Scientist: The target is the bacterial UPF0102 protein E2P02_13450: MGLFDNFRFHHRFGRQDLGRHGERLAAKELRKRGYKILERRWRCRLGEIDLIAQDGDTLVIVEVKTRSRRDYGAPADAVDARKRRKLIQLAEAYLRARGLRDVIVRFDVVGVVCISGERPEITVLRSAFEA

The starting antibody Fv, numbered sequentially along each chain, is: VH: QVQLQQSGAELVKPGASVKLSCKASGYTFTDYLMYWVKQRPGQGLEWIGEIYPDNDKTNFNEKFKSKATLTVDKSSSTAYMQLSSLTSEDSAVYYCTRGYPGRYWGQGTLVTVSA VL: DIQMTQSPASLSVSVGETVTITCRASENFTLFFAWYQQKQGKSPQLLVYAARRLADGVPSRFSGSGSGTQYSLKINSLQSEDFGSYYCQHNLDQSMTFGGGTKLEIK

This is the structural model for those sequences.
């Protein structure tokens, strides 16, 4: 029932708070597009996956990239090769942990631009890379 | 070859605690979540919670959050469930099962709570 | 709060008959939908996973179907070893939910 009483709460987002806000916005947008959110911030010793979703019969590993400013060239450079390898390893760990077999896996990237005083801009890049 | 061997039946008094074990073999213990399931006599299956031995993260059915504690011992590949403040409602068979879907189940542990 | 409605609660049928058991879920999570068989005094055994896929060693007379919110388990040409209890299950939002069960008895 209590409200947060820390004065930094709504007007002082740190980098982690901005990322979590972006992840909430991404999840909301994906649900509008028919995805079902299965996991948020799924962790293992190898690292963390931002969102895991179901899109039809496809398991979707989602990387969320949140920005506080616009970069006109940014959408195409969603995930570098090192992060791609890491996400593939994390996806494999998730499949083992949950006992999933013979599942189609896709990797999506959601870009979120949050500028104070403006509505968020959200871009979904489906199948951003192949495993 | 995968086996989940559960500890033996328990006869306990109301108000006591009991700790049940599930020893895993035939696979890499830290690769799979371990689930715990309750079944009262003549009734259906009820999920209690899960633990990921990789990082000790747990998730619980809200009904059991204050009743059950889940831990693992990685060196012995054993999962544990402690049930506290036992009542007659806790009399049941308790199963461990590896991950979803439940391809491998322990044989079950009967817990009887009797004055 | 996810609800699972499994029906019927019990069936009395003869060997050789075809049986259909249904399960309705309040949400769509096909990848995490499974069916189990449990014989008296035994642990549950997986029959179907991902809604439609037979587990290793399960006879082809069993089949799962459905998508979205409605799922069925069909047993063609029932055998005497098929009597027991059947449970649907899904794993949504990091929680596992079982249906109420269906007891399949010899008529």

Colleague: All structures and outcomes here are computed predictions, with no experimental check.

Scientist: What happens with heavy Y32H in CDR-H1 and light L31H in CDR-L1?

Colleague: Predicted affinity is far lower. Originally, heavy Y32 rests against target R96, while light L31 sits against target Q54, D57 and L59 and hydrogen bonds to Q54 through its backbone. The mutant cannot be placed reliably on the target, so neither histidine can be singled out.

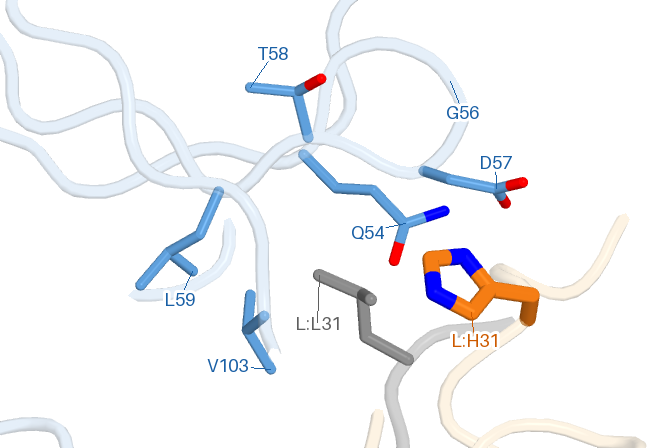
Light L31H is overlaid on the earlier pose near target Q54, D57 and L59, with the old side chain gray, the new one orange and target residues blue. The close-ups each come from a single predicted structure, whose polar contacts are dashed; the text counts only contacts that most of the models share.

Scientist: How about heavy Y100L in CDR-H3 with light Y49F in the framework?

Colleague: That mutant is predicted to bind more weakly than the start. Heavy L100 keeps the backbone hydrogen bond with target R98 and leans against that residue, but loses the bond with target G99. Light Y49 grazes target R101 and D102, whereas phenylalanine grazes only R101. A new contact between light L92 and target K36 apparently fails to compensate.

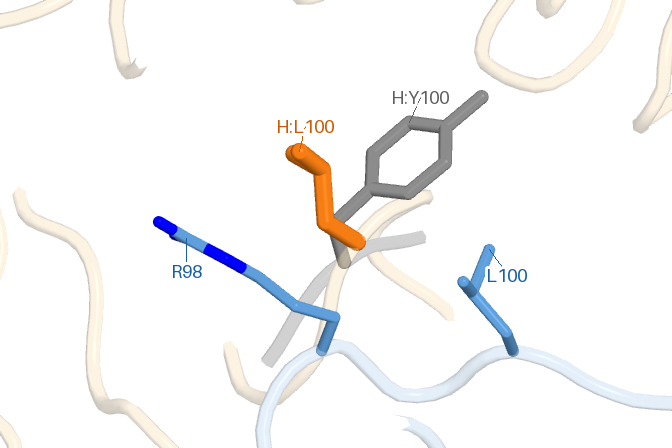
Heavy Y100L is shown with target R98 and L100.

Scientist: And heavy D54Y alone, in CDR-H2?

Colleague: The modelled interaction gets much weaker. The aspartate lies against target C44 and R45 and hydrogen bonds to the R45 backbone, while tyrosine leaves no dependable binding arrangement. A small acidic side chain probably suits this spot beside an arginine better than a bulky ring does.

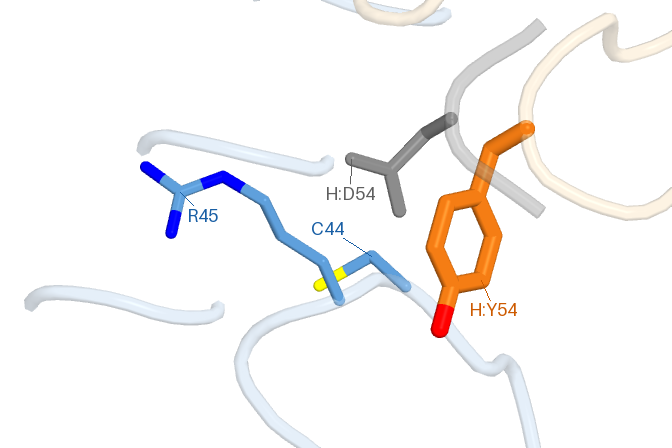
Heavy D54Y appears beside target C44 and R45.

Scientist: What does light F29I do in CDR-L1?

Colleague: It is predicted to be very harmful. Phenylalanine covers target K36 and L38, but isoleucine holds no lasting contact. Although heavy P101 now meets target G99, the broad ring seems to matter more, perhaps because it reaches both the leucine and the lysine's hydrocarbon stem.

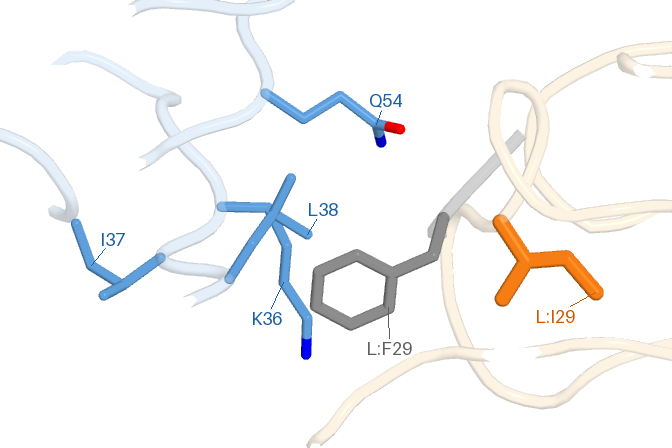
Light F29I is drawn with target K36, I37, L38 and Q54.

Scientist: What about light T30I in CDR-L1 together with light R52I in CDR-L2?

Colleague: Predicted affinity is about the same, so the start remains the best design so far. Light T30 only brushes target Q54 and D57, and its replacement settles against D57. The light N28 backbone also gains a hydrogen bond to target Q54. However, light I52 gives up the arginine's salt bridge to target D57, so gains and losses may cancel.

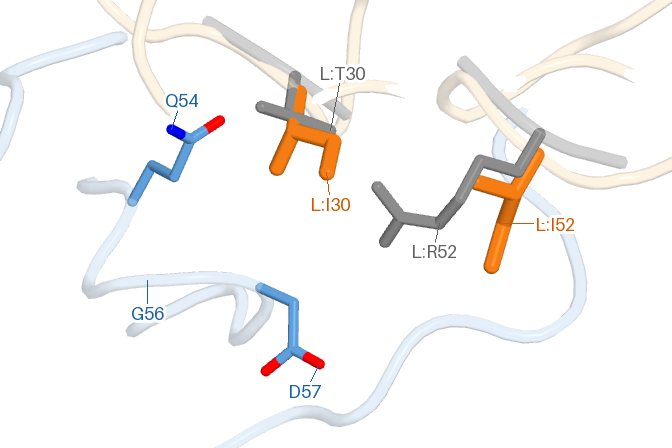
Light T30I and R52I are shown near target Q54, G56 and D57.

Scientist: How do heavy P101S in CDR-H3 and light D93S in CDR-L3 fare?

Colleague: This mutant is predicted to bind more tightly, and both edits carry forward in the best design so far. Light D93 hardly reaches target L38, whereas serine fits against target L38 and E39, hydrogen bonding to the L38 backbone and to E39. Removing a negative charge beside a glutamate plausibly helps, though neither edit is tested alone. Heavy P101 skims target R98 and G99, its replacement skims only R98, and heavy R103 loses its bond to the G99 backbone.

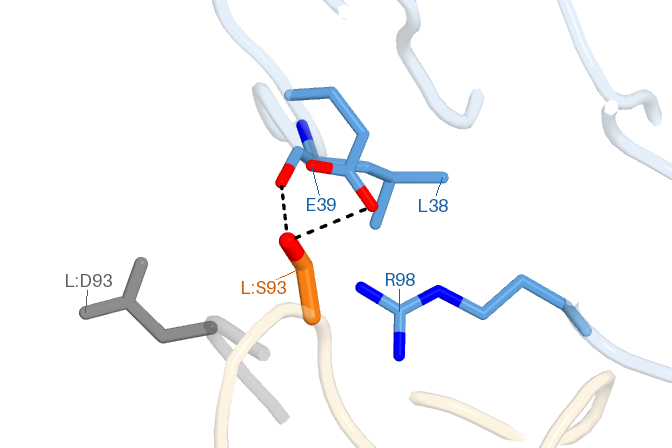
Light D93S is shown with target L38, E39 and R98, with the old binder overlaid on the new pose.

Scientist: What follows from heavy D54G plus light F32L in CDR-L1?

Colleague: Predicted affinity falls far below that of the best design so far. Light F32 normally nestles against target L38 and L100, and heavy D54 holds target C44 and R45. No trustworthy placement emerges for the mutant. Trimming both side chains may loosen separate parts of the interface, but their shares are unknown.

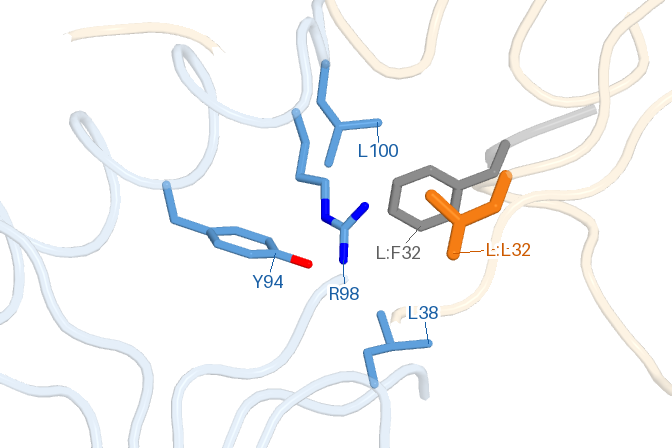
Light F32L appears among target L38, Y94, R98 and L100.

Scientist: Suppose heavy Y32H is paired with heavy N55T in CDR-H2?

Colleague: The pair is predicted to be harmless, though without benefit, and is not kept. Histidine stays against target R96 and adds a hydrogen bond to its backbone. Threonine trades the asparagine's bond to the target R43 backbone for contact with target C44, which heavy D54 loses. This tolerance hints that light L31H is the bigger problem in the first mutant, although the backgrounds differ.

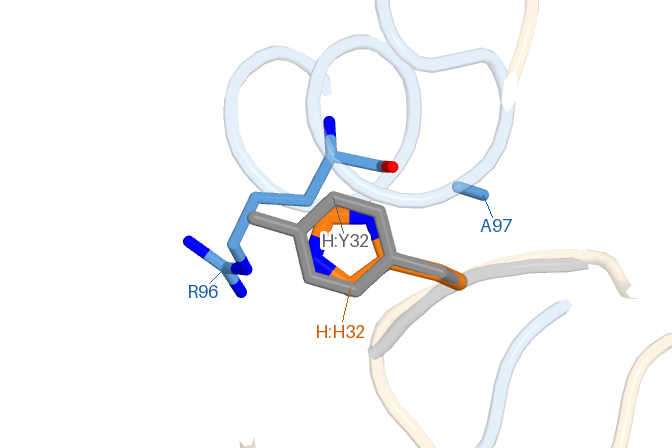
Heavy Y32H is drawn beside target R96 and A97.

Scientist: And heavy Y52M in CDR-H2 with light T30Y?

Colleague: Binding is predicted to be much weaker. The heavy Y52 ring lies against target W42, C44 and A97, while light T30 only grazes target D57. The mutant's position on the target is too uncertain to read contacts from. Losing the aromatic fit could be responsible, as could crowding from the new tyrosine.

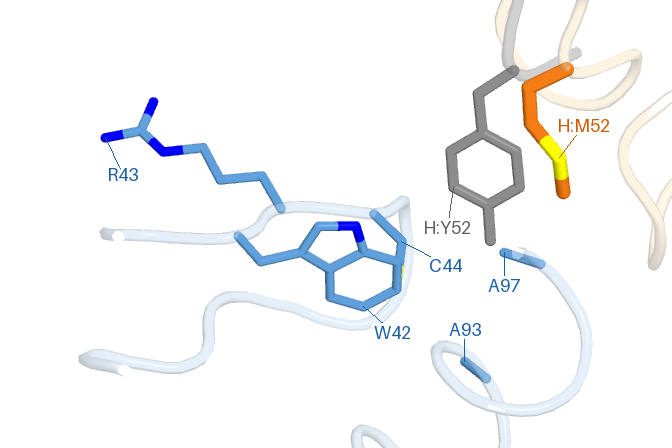
Heavy Y52M is shown with target W42, C44 and A97.

Scientist: What does heavy Y32M do by itself?

Colleague: The modelled interaction is essentially as strong as before, and tyrosine stays. Methionine swaps the ring's firm contact with target R96 for glancing ones with target R96, A97 and G99. That suggests the ring is dispensable here.

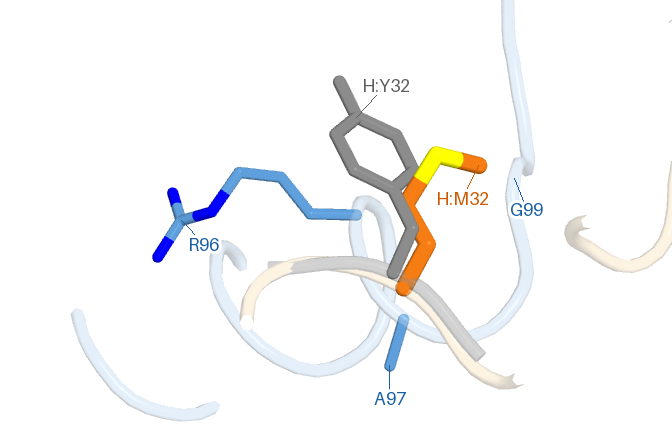
Heavy Y32M appears near target R96, A97 and G99.

Scientist: How about heavy D54Q with light L31Y?

Colleague: Together they are predicted to be harmful. Glutamine preserves the aspartate's contacts with target C44 and R45, but lacks its charge. At light 31, tyrosine keeps target D57 and V103 and exchanges Q54 for D102. Light R53 gains a salt bridge with target D102, while heavy D31 loses its bridge with target R96. These mixed changes reveal no single cause.

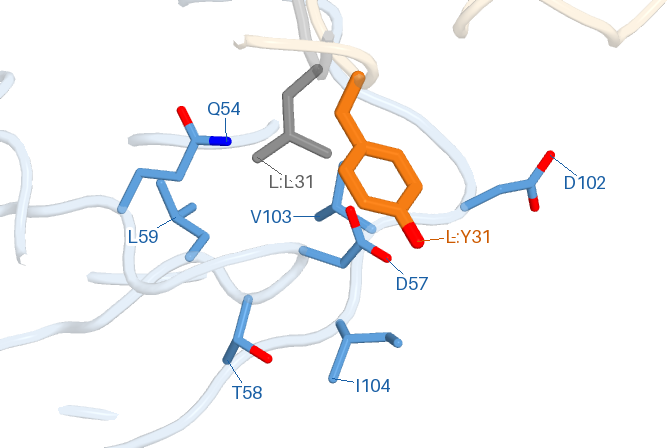
Light L31Y is drawn with target Q54, D57, D102 and V103.

Scientist: What about heavy Y35A in CDR-H1 with heavy D54I?

Colleague: Predicted affinity drops sharply. Alanine cannot make the tyrosine's hydrogen bond to target R98, and isoleucine only brushes target R43 and R45, without the aspartate's bond to the R45 backbone. The antibody shifts, and heavy D31 loses its hold on target R96 and A97. Both replaced side chains may help position the heavy chain.

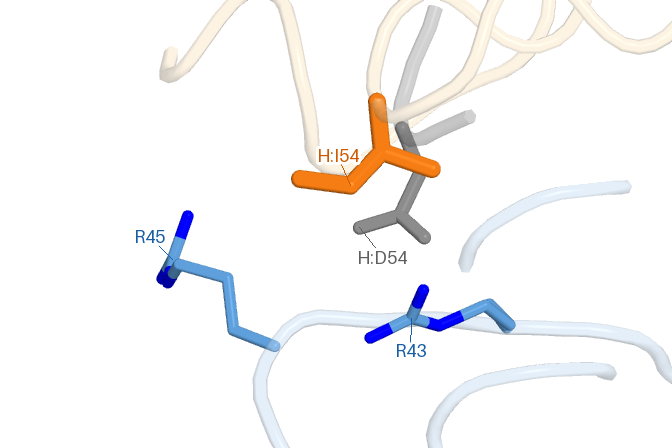
Heavy D54I is shown near target R43 and R45, with the old binder overlaid on the new pose.

Scientist: And light F32I on its own?

Colleague: The modelled interaction gets weaker. Isoleucine scarcely reaches target L38 and L100, where phenylalanine sits snugly. Light L92 picks up target L38, but light F29 loses it, light S93 no longer rests on target E39, and heavy D54 leaves target C44. Being hydrophobic seems insufficient without the ring's size and shape.

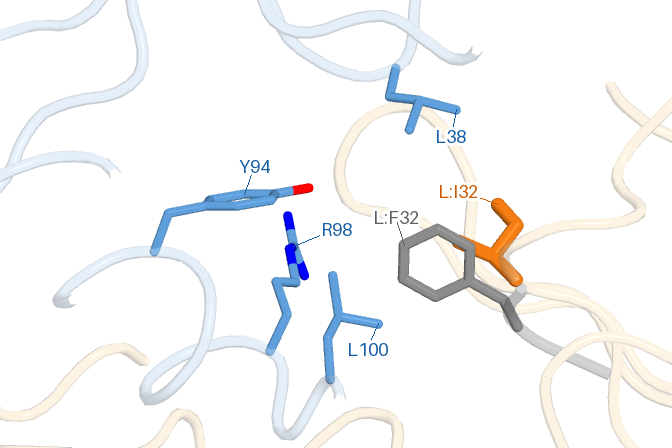
Light F32I appears with target L38, Y94, R98 and L100.

Scientist: What happens when heavy Y52R accompanies light F32L?

Colleague: This mutant is predicted to bind more weakly. Arginine abandons the tyrosine's contacts with target W42, C44 and A97 and lies near target R43, where like charges probably repel. Light L32 keeps target L38 but meets R98 instead of L100. The antibody repositions: heavy D31 leaves target R96 and A97 for a salt bridge with R45, while heavy T28 meets target R45 and heavy Y32 meets target A97.

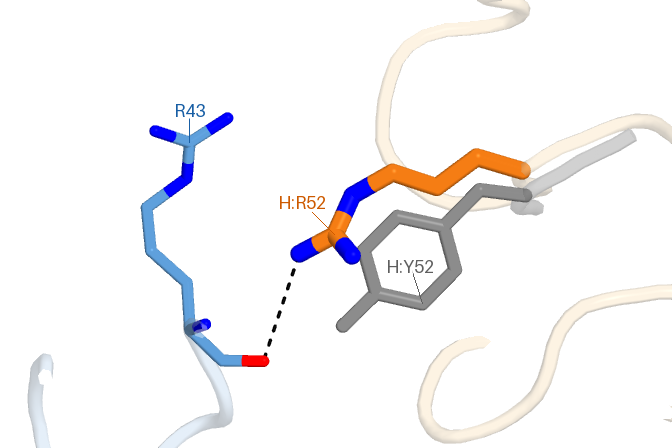
Heavy Y52R is drawn beside target R43, with the old binder overlaid on the new pose.

Scientist: What does heavy L33Y do in CDR-H1?

Colleague: It is predicted to be helpful and is kept. Like leucine, tyrosine rests on target A97 and shares a backbone hydrogen bond with it. It also lies against target R98 and hydrogen bonds to target W42 and R98. This lone edit earns the credit, probably because a ring with a polar tip extends both the packing and the hydrogen bonding.

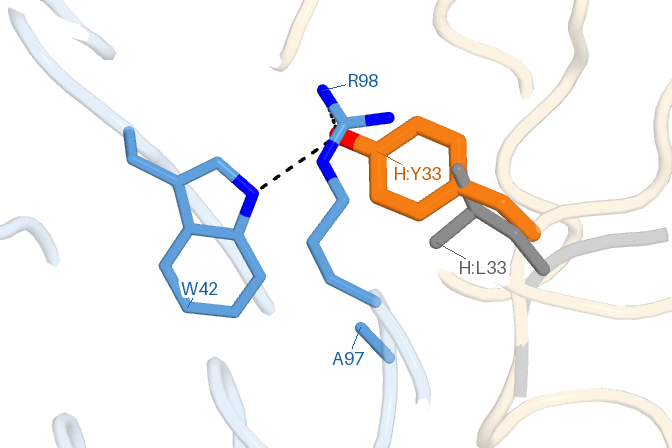
Heavy L33Y is shown with target W42, A97 and R98.

Scientist: Which design is best overall?

Colleague: The one carrying heavy L33Y, heavy P101S and light D93S, with a confidently modelled interface and far higher predicted affinity than the start: VH: QVQLQQSGAELVKPGASVKLSCKASGYTFTDYYMYWVKQRPGQGLEWIGEIYPDNDKTNFNEKFKSKATLTVDKSSSTAYMQLSSLTSEDSAVYYCTRGYSGRYWGQGTLVTVSA VL: DIQMTQSPASLSVSVGETVTITCRASENFTLFFAWYQQKQGKSPQLLVYAARRLADGVPSRFSGSGSGTQYSLKINSLQSEDFGSYYCQHNLSQSMTFGGGTKLEIK

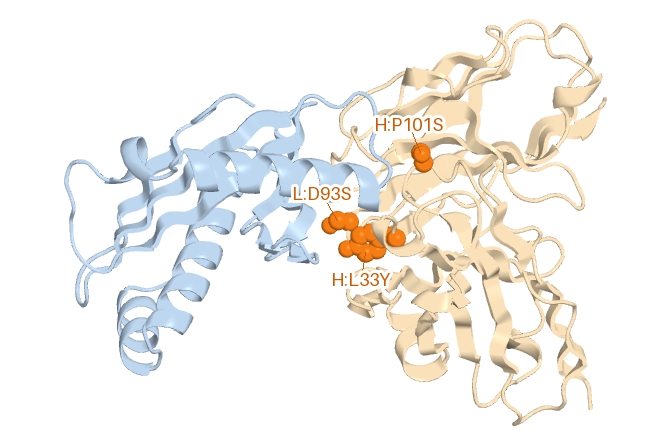
The whole complex shows the target in pale blue and the binder in pale orange, with the side chains from heavy L33Y, heavy P101S and light D93S as orange spheres.

Scientist: So what does this target want from a binder?

Colleague: The predictions favor acidic and aromatic side chains around the target's helical R96, A97 and R98. Heavy D31 and E50 form salt bridges to the arginines, heavy Y33 and Y35 hydrogen bond to R98, and backbone bonds add support. Nearby, they favor an aromatic heavy Y52 against target W42 and C44, and a small acidic heavy D54 beside target R45.

On the light chain, they favor phenylalanines at 29 and 32 around target L38, leucine at 31, and a small, neutral hydrogen bonding residue at 93 beside target E39. Evidence for heavy 35 and 52 and light 31 and 93 comes from paired edits, and that for heavy 31 and 50 from contacts alone. Heavy 32 appears tolerant.

The predictions discourage replacing either of those phenylalanines with isoleucine, putting a bulky ring at heavy 54 and, less certainly, placing a positive charge near target R43 or a negative one near target E39.